# Antibody Fv substitutions against a Chryseobacterium acyl carrier protein

The target was an acyl carrier protein from Chryseobacterium, possibly a single domain of it. The site comprised two helical stretches and the loop between them.

Target sequence: MENNNPFLKVSDIKDLIRHLSDELNKRDDAEVVEFEVDLYWNIMDEELYNPYDEPGGFTMGSLTEDWEFLQKVVMGERQMIDYDLYKLASILKFLGKSNIIQKE

Starting Fv: VH: QVQLVQSGAEVKKPGASVKVSCKASGYTFTKFGMHWVRQAPGQGLEWMGRINAKYGLTKYAPRLQDRVTMTRDTSTSTVYMELSSLRSEDTAVYYCARIWLDGGDYNDYWGQGTTVTVSS VL: DVVMTQSPLSLPVTLGQPASISCKSSQSLLSSEGITWLNWFQQRPGQSPRRLIYEGSNRDSGVPDRFSGSGSGTDFTLKISRVEAEDVGVYYCMQTGGTPYTFGQGTRLEIK

Modelled complex:
Amino acid sequence: MENNNPFLKVSDIKDLIRHLSDELNKRDDAEVVEFEVDLYWNIMDEELYNPYDEPGGFTMGSLTEDWEFLQKVVMGERQMIDYDLYKLASILKFLGKSNIIQKE
Amino acid sequence: QVQLVQSGAEVKKPGASVKVSCKASGYTFTKFGMHWVRQAPGQGLEWMGRINAKYGLTKYAPRLQDRVTMTRDTSTSTVYMELSSLRSEDTAVYYCARIWLDGGDYNDYWGQGTTVTVSS
Amino acid sequence: DVVMTQSPLSLPVTLGQPASISCKSSQSLLSSEGITWLNWFQQRPGQSPRRLIYEGSNRDSGVPDRFSGSGSGTDFTLKISRVEAEDVGVYYCMQTGGTPYTFGQGTRLEIK
């Protein structure tokens, strides 16, 4: 059965990641972004995309823990799993608040 | 089957540099990182840093950051550690190690160690 | 840097008796997902180190069941239920929660 839901092509996701990498390459490799905050609230994963009910609760995440998990993946000490995409999203959200792309 | 074979012992003067090699076999080299750990005579273990074999990305212990360089050659499945501006306190056995941190999927493997002696 | 402190530094034990080694970290090694970033290594005389325990309490493949790890957050223990002659060597705890990775000072186990 065909449906007309919007979709993402994996190749377009790869292109977006490459574009982000190119933007970051404009920065000095020695530049650091400090974790001036650490803890953050999440809506529970099973409730995140349910627009029909108010969330029943929240979970607590940590940017520094997310970063350490991701660093182990990059360094060949852990296998990347789907849940690491959630960690990457938390890091990207933090970077968005840090104006890393718009810094002149 | 997994083996890490290191280069032979070195004797150096203070101020010189040393480059130790670690040749890996028996596994997919680019899947795993490599660690360097040293041990001074009669002393404990000191983590020096790690390198990602696939991309050559490194993280060094801050104490050594200005003097250590880790590289790899994927065509020979070999990792290198170079320590510059040697001092007598750099006298140690230097180990390469493949250490997996995600559960018990893979045991650790260590090279046989390379003795580096720094003396005037 | 996370400081790892072992005690005792020297542990003479009679063959067949239990041994217990303590390791304390300067900050919690327990992640919010329940992973404990604490490992135990054994170094027999003249040999390279070998990991015995990962994630605080799990034995690596090939490690005898007389070895067990336990602990929480910042306080960890390696136990050997019945010491054998082959257990002589130095034992290190190592944290891998964040770089730089750090070892305890080592505990030398000897048969008295």

HC and LC mark the antibody's heavy and light chains, each numbered sequentially. All structures and changes in binding were computed, and none was checked by experiment.

In the starting model, the heavy chain gathered around the target loop from Gly76 to Gln79, with HC His35, HC Arg50 and LC Tyr101 converging on target Glu77. The light chain also covered the target's helical residues Glu65, Phe69, Lys72, Tyr83 and Lys87.

## Trial 1: LC G97Y

LC G97Y, in CDR-L3, outperformed the starting design in silico. Glycine had only grazed target Glu68 and Lys72, whereas tyrosine hydrogen-bonded to Lys72 through its backbone. LC Tyr101 also gained a bond to that lysine, while LC Ile35 left target Phe69. Replacing a flexible glycine may have steadied the loop. The variant became the current lead.

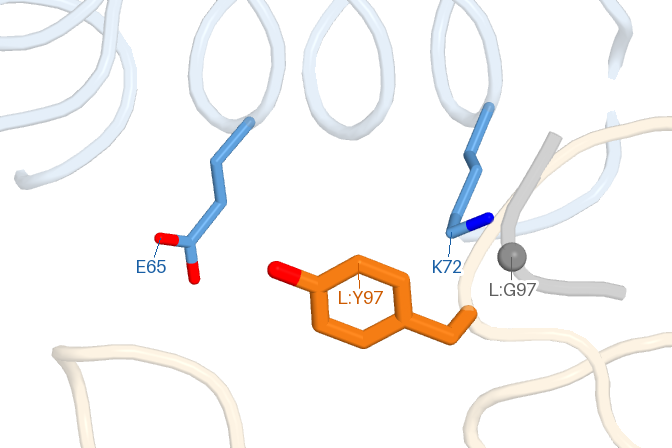
LC G97Y beside target Glu65 and Lys72, with the old side chain gray, the new one orange and target residues blue. In every panel, a dashed line is a polar contact in that particular model; the text goes by what most predictions agree on, which may be fewer bonds.

## Trial 2: LC G98L

Predicted affinity rose with LC G98L, next along CDR-L3. Leucine packed against target Glu68, which glycine had scarcely reached, probably covering the glutamate's nonpolar stem. Hydrogen bonds appeared from LC Thr99 to target Glu68 and from LC Ser32 to target Lys87, although HC His35 lost its bond to target Glu77. The substitution was kept.

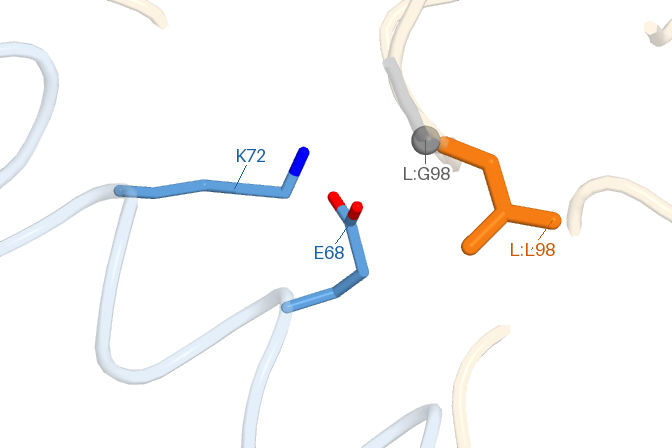
LC G98L with target Glu68 and Lys72.

## Trial 3: LC Y101G

LC Y101G, in CDR-L3, ranked far worse than the current lead. Tyrosine had hydrogen-bonded to target Lys72 and Glu77 and rested against the latter. With glycine, the complex could not be modelled reliably, suggesting that the ring and hydroxyl helped anchor it. Tyrosine stayed.

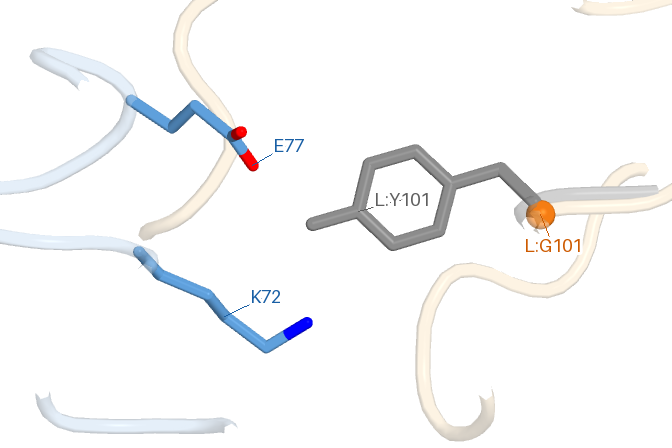
LC Y101G laid onto the earlier pose, with target Lys72 and Glu77.

## Trial 4: LC W37F

LC W37F left predicted binding about unchanged. In the current lead, this CDR-L1 tryptophan lay against target Phe69 and Arg78; phenylalanine met Phe69 and Lys72. The smaller aromatic ring apparently sufficed, but it was not adopted.

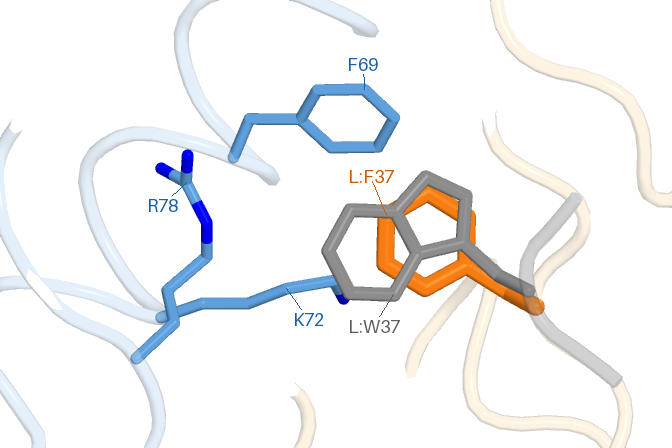
LC W37F among target Phe69, Lys72 and Arg78.

## Trial 5: HC N52S

HC N52S, in CDR-H2, scored above the current lead. Serine gave up asparagine's hydrogen bond to the backbone of target Val74 but stayed against target Met75, and HC Tyr55 gained packing with Val74. The shorter side chain may have let the loop settle onto this hydrophobic patch. Serine was carried forward.

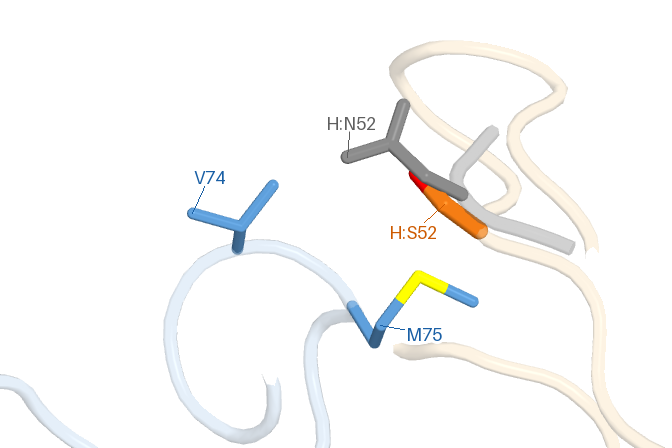
HC N52S beside target Val74 and Met75.

## Trial 6: HC S52Y/LC Y101H

Predicted affinity fell sharply with HC S52Y/LC Y101H. The serine had contacted target Met75, and the tyrosine had bridged target Lys72 and Glu77; the variant gave no dependable pose. A bulky ring might have crowded Met75, or histidine might have been too short for the bridge, but their effects could not be separated. Both were discarded.

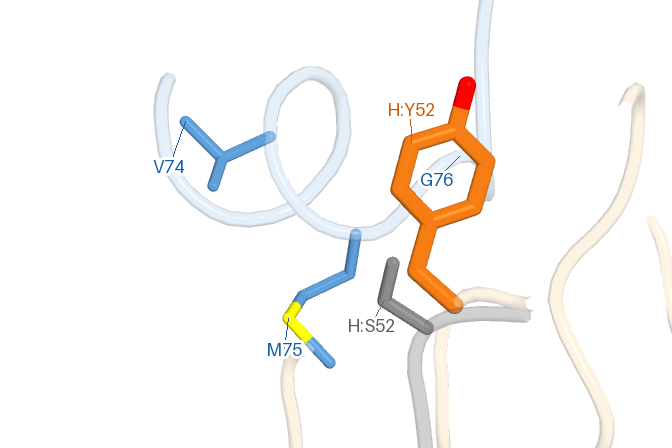
HC S52Y with target Val74, Met75 and Gly76.

## Trial 7: HC H35Y/LC S32W

HC H35Y/LC S32W ranked about level with the current lead. In CDR-H1, tyrosine preserved histidine's packing against target Glu77 and added a hydrogen bond to it. In CDR-L1, tryptophan traded serine's bonds to target Glu65 and Lys87 for packing against target Tyr83 and Tyr86. Gains and losses may have cancelled, and neither substitution was kept.

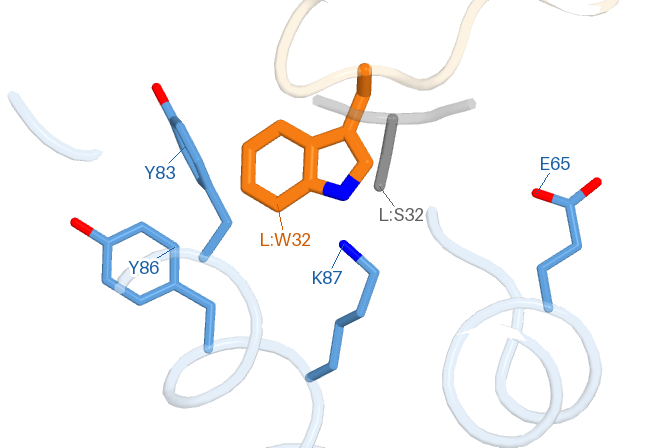
LC S32W with target Glu65, Tyr83, Tyr86 and Lys87.

## Trial 8: HC F32I/D102T

HC F32I/D102T was predicted to boost binding. Position 32, in CDR-H1, made only marginal contact before and after. In CDR-H3, aspartate had packed against target Arg78 and bonded to the backbone of target Gln79, while threonine merely skimmed that loop. Farther away, LC Ser32 gained a hydrogen bond and packing with target Tyr83, and LC Glu33 reached target Ile81, as other contacts lapsed. The local contacts did not explain the gain, and neither substitution could be credited alone. Both entered the current lead.

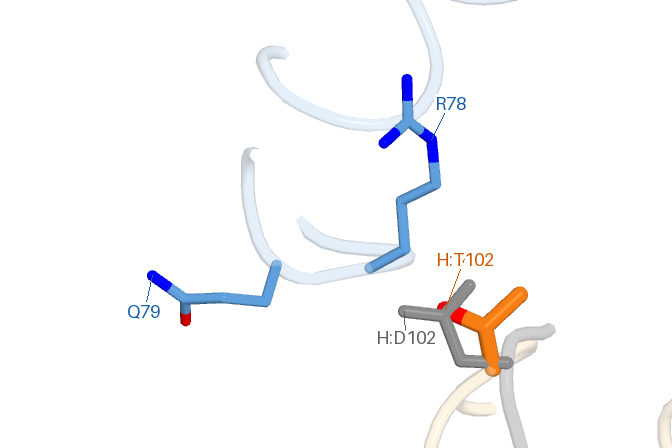
HC D102T beside target Arg78 and Gln79.

## Trial 9: HC I32E

HC I32E underperformed by a wide margin in silico. Like isoleucine, glutamate hardly reached target Gly76, yet the pose shifted. HC Tyr55 lost its packing with target Val74, LC Tyr101 its packing with target Glu77, and LC Ser32 its bond to target Tyr83. Added negative charge may have been unfavorable near this acidic target, though no direct contact showed it. Isoleucine was retained.

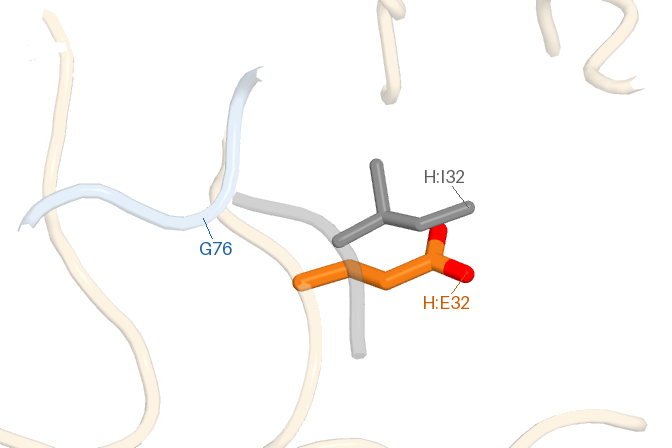
HC I32E near target Gly76.

## Trial 10: HC G33D

With HC G33D, in CDR-H1, the design scored far below the current lead. Glycine had formed a backbone-to-backbone hydrogen bond with target Gly76, and the aspartate variant could not be placed with confidence. Such a close approach probably left little room for a side chain, especially an acidic one near target Glu77. Glycine stayed.

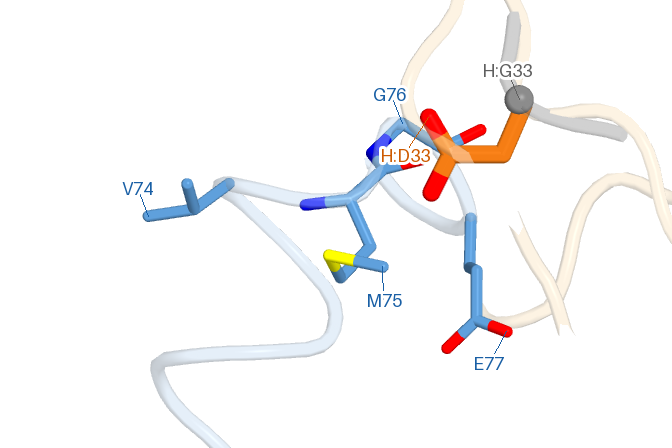
HC G33D laid onto the earlier pose, with target Val74, Met75, Gly76 and Glu77.

## Trial 11: LC Y97R/L98F

LC Y97R/L98F ranked worse than the current lead. By this stage, LC Tyr97 hydrogen-bonded to target Glu65 and packed against it and target Phe69. Arginine kept the backbone bond to target Lys72 and formed a salt bridge with Glu65, but lost the packing. Phenylalanine contacted target Glu65 where leucine had covered Glu68, and CDR-L1 lost contacts with target Phe69 and Tyr83. The salt bridge apparently did not offset these combined losses, and the pair was dropped.

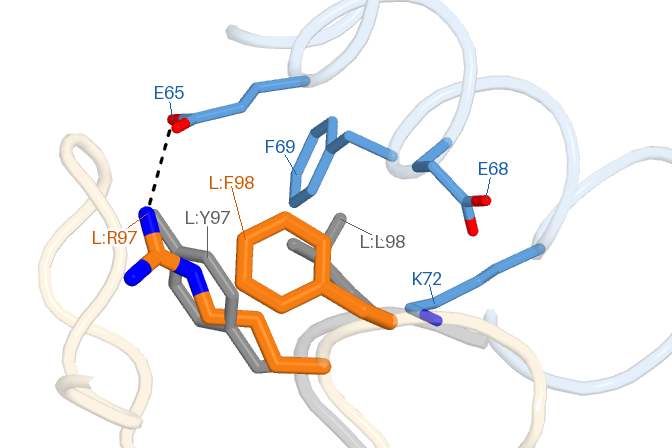
LC Y97R/L98F with target Glu65, Glu68, Phe69 and Lys72.

## Trial 12: HC L101I/LC W37F

HC L101I/LC W37F was predicted to diminish binding greatly. The CDR-H3 leucine had held target Glu77 by packing and a backbone-to-backbone bond, while the tryptophan touched target Phe69, Lys72 and Arg78. No reliable complex emerged. Because LC W37F alone had been neutral in an earlier lead, suspicion fell on isoleucine, whose branch near the backbone may have disturbed that bond. Neither was kept.

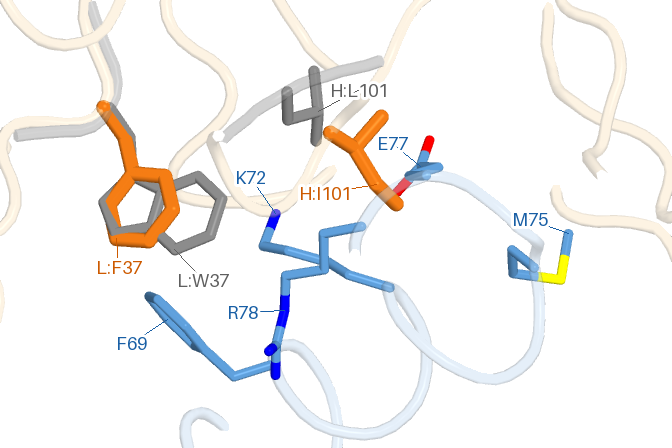
HC L101I/LC W37F laid onto the earlier pose, with target Phe69, Lys72, Met75, Glu77 and Arg78.

## Trial 13: HC Y55T/I99P

A steep fall in predicted affinity followed HC Y55T/I99P. The CDR-H2 tyrosine had covered target Val74, and the CDR-H3 isoleucine had only brushed target Glu77. The variant's placement was uncertain. Threonine may have forfeited the packing, or proline may have bent CDR-H3. The current lead stood.

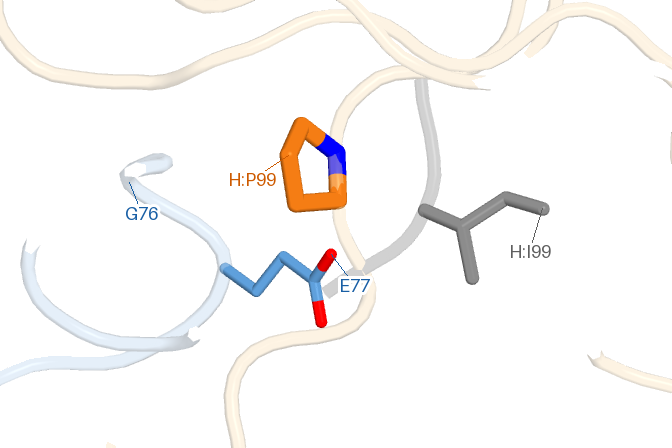
HC I99P near target Gly76 and Glu77.

## Trial 14: HC L57Y

HC L57Y, in CDR-H2, scored on a par with the current lead. Tyrosine packed against target Val74, whereas leucine had sat at the fringe of Val74 and Met75. The contact perhaps added little because HC Tyr55 already covered that valine. Leucine was retained.

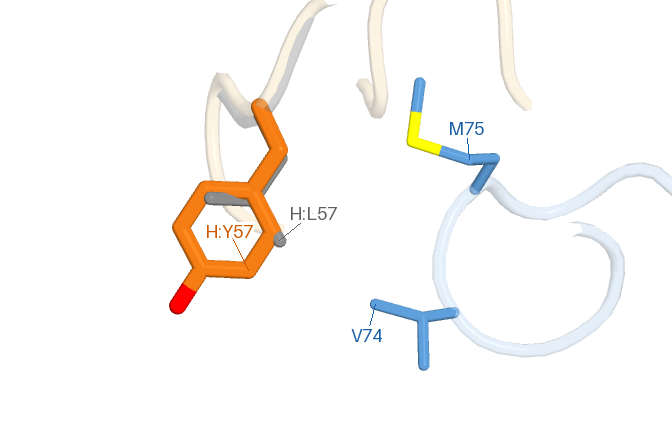
HC L57Y beside target Val74 and Met75.

## Trial 15: HC L101K

HC L101K ranked far worse than the current lead. Leucine had supplied packing and a backbone bond to target Glu77, and lysine yielded no trustworthy pose. Despite the nearby glutamate, a positive charge may have fitted poorly beside target Lys72. Together with the isoleucine variant, this suggested that leucine's shape mattered. Lysine was rejected.

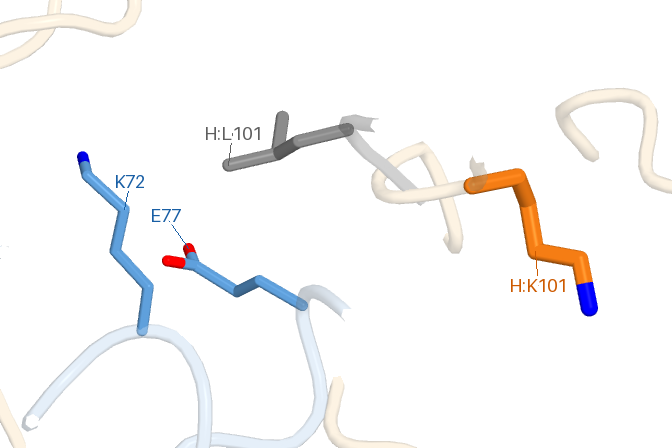
HC L101K laid onto the earlier pose, with target Lys72 and Glu77.

## The final design

The best design came from trial 8 and carried HC F32I/N52S/D102T and LC G97Y/G98L. It ranked far better than the start, and its interface was predicted with moderate confidence.

Final Fv: VH: QVQLVQSGAEVKKPGASVKVSCKASGYTFTKIGMHWVRQAPGQGLEWMGRISAKYGLTKYAPRLQDRVTMTRDTSTSTVYMELSSLRSEDTAVYYCARIWLTGGDYNDYWGQGTTVTVSS VL: DVVMTQSPLSLPVTLGQPASISCKSSQSLLSSEGITWLNWFQQRPGQSPRRLIYEGSNRDSGVPDRFSGSGSGTDFTLKISRVEAEDVGVYYCMQTYLTPYTFGQGTRLEIK

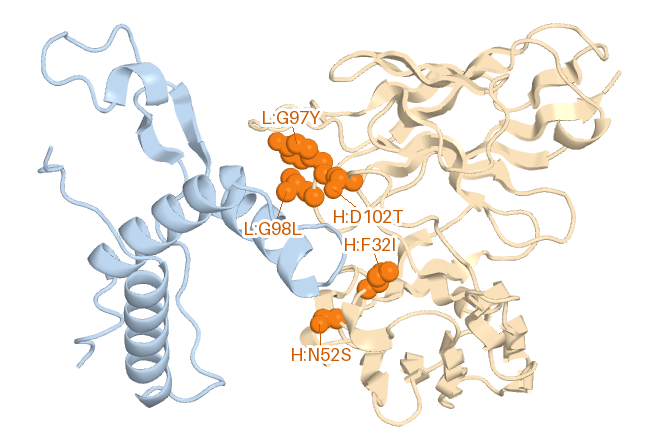
The whole final complex, with the target pale blue, the binder pale orange and side chains that differ from the start as orange spheres.

## What the predictions favored

The modelled interface centered on the target loop around Glu77. The predictions favored glycine at HC 33 for close backbone approach, leucine at HC 101 against Glu77, and tyrosine at LC 101 to bridge target Lys72 and Glu77. HC Arg50 supplied a salt bridge to that loop and HC Trp100 broad packing, while LC Glu33 paired with target Lys87, though none of these three was varied.

Along the target helix from Glu65 to Met75, the predictions favored tyrosine and leucine over glycine at LC 97 and 98, and a small serine at HC 52. Either tryptophan or phenylalanine served at LC 37. Isoleucine at HC 32 and threonine at HC 102 were favored as a pair, whereas extra aromatic contact at HC 57 brought no clear gain.

The predictions argued against acidic residues at HC 32 or 33, lysine at HC 101 and removal of the LC 101 tyrosine. Bulk at HC 52, threonine at HC 55, proline at HC 99, isoleucine at HC 101 and LC Y97R/L98F also looked unfavorable, but were tested only in pairs.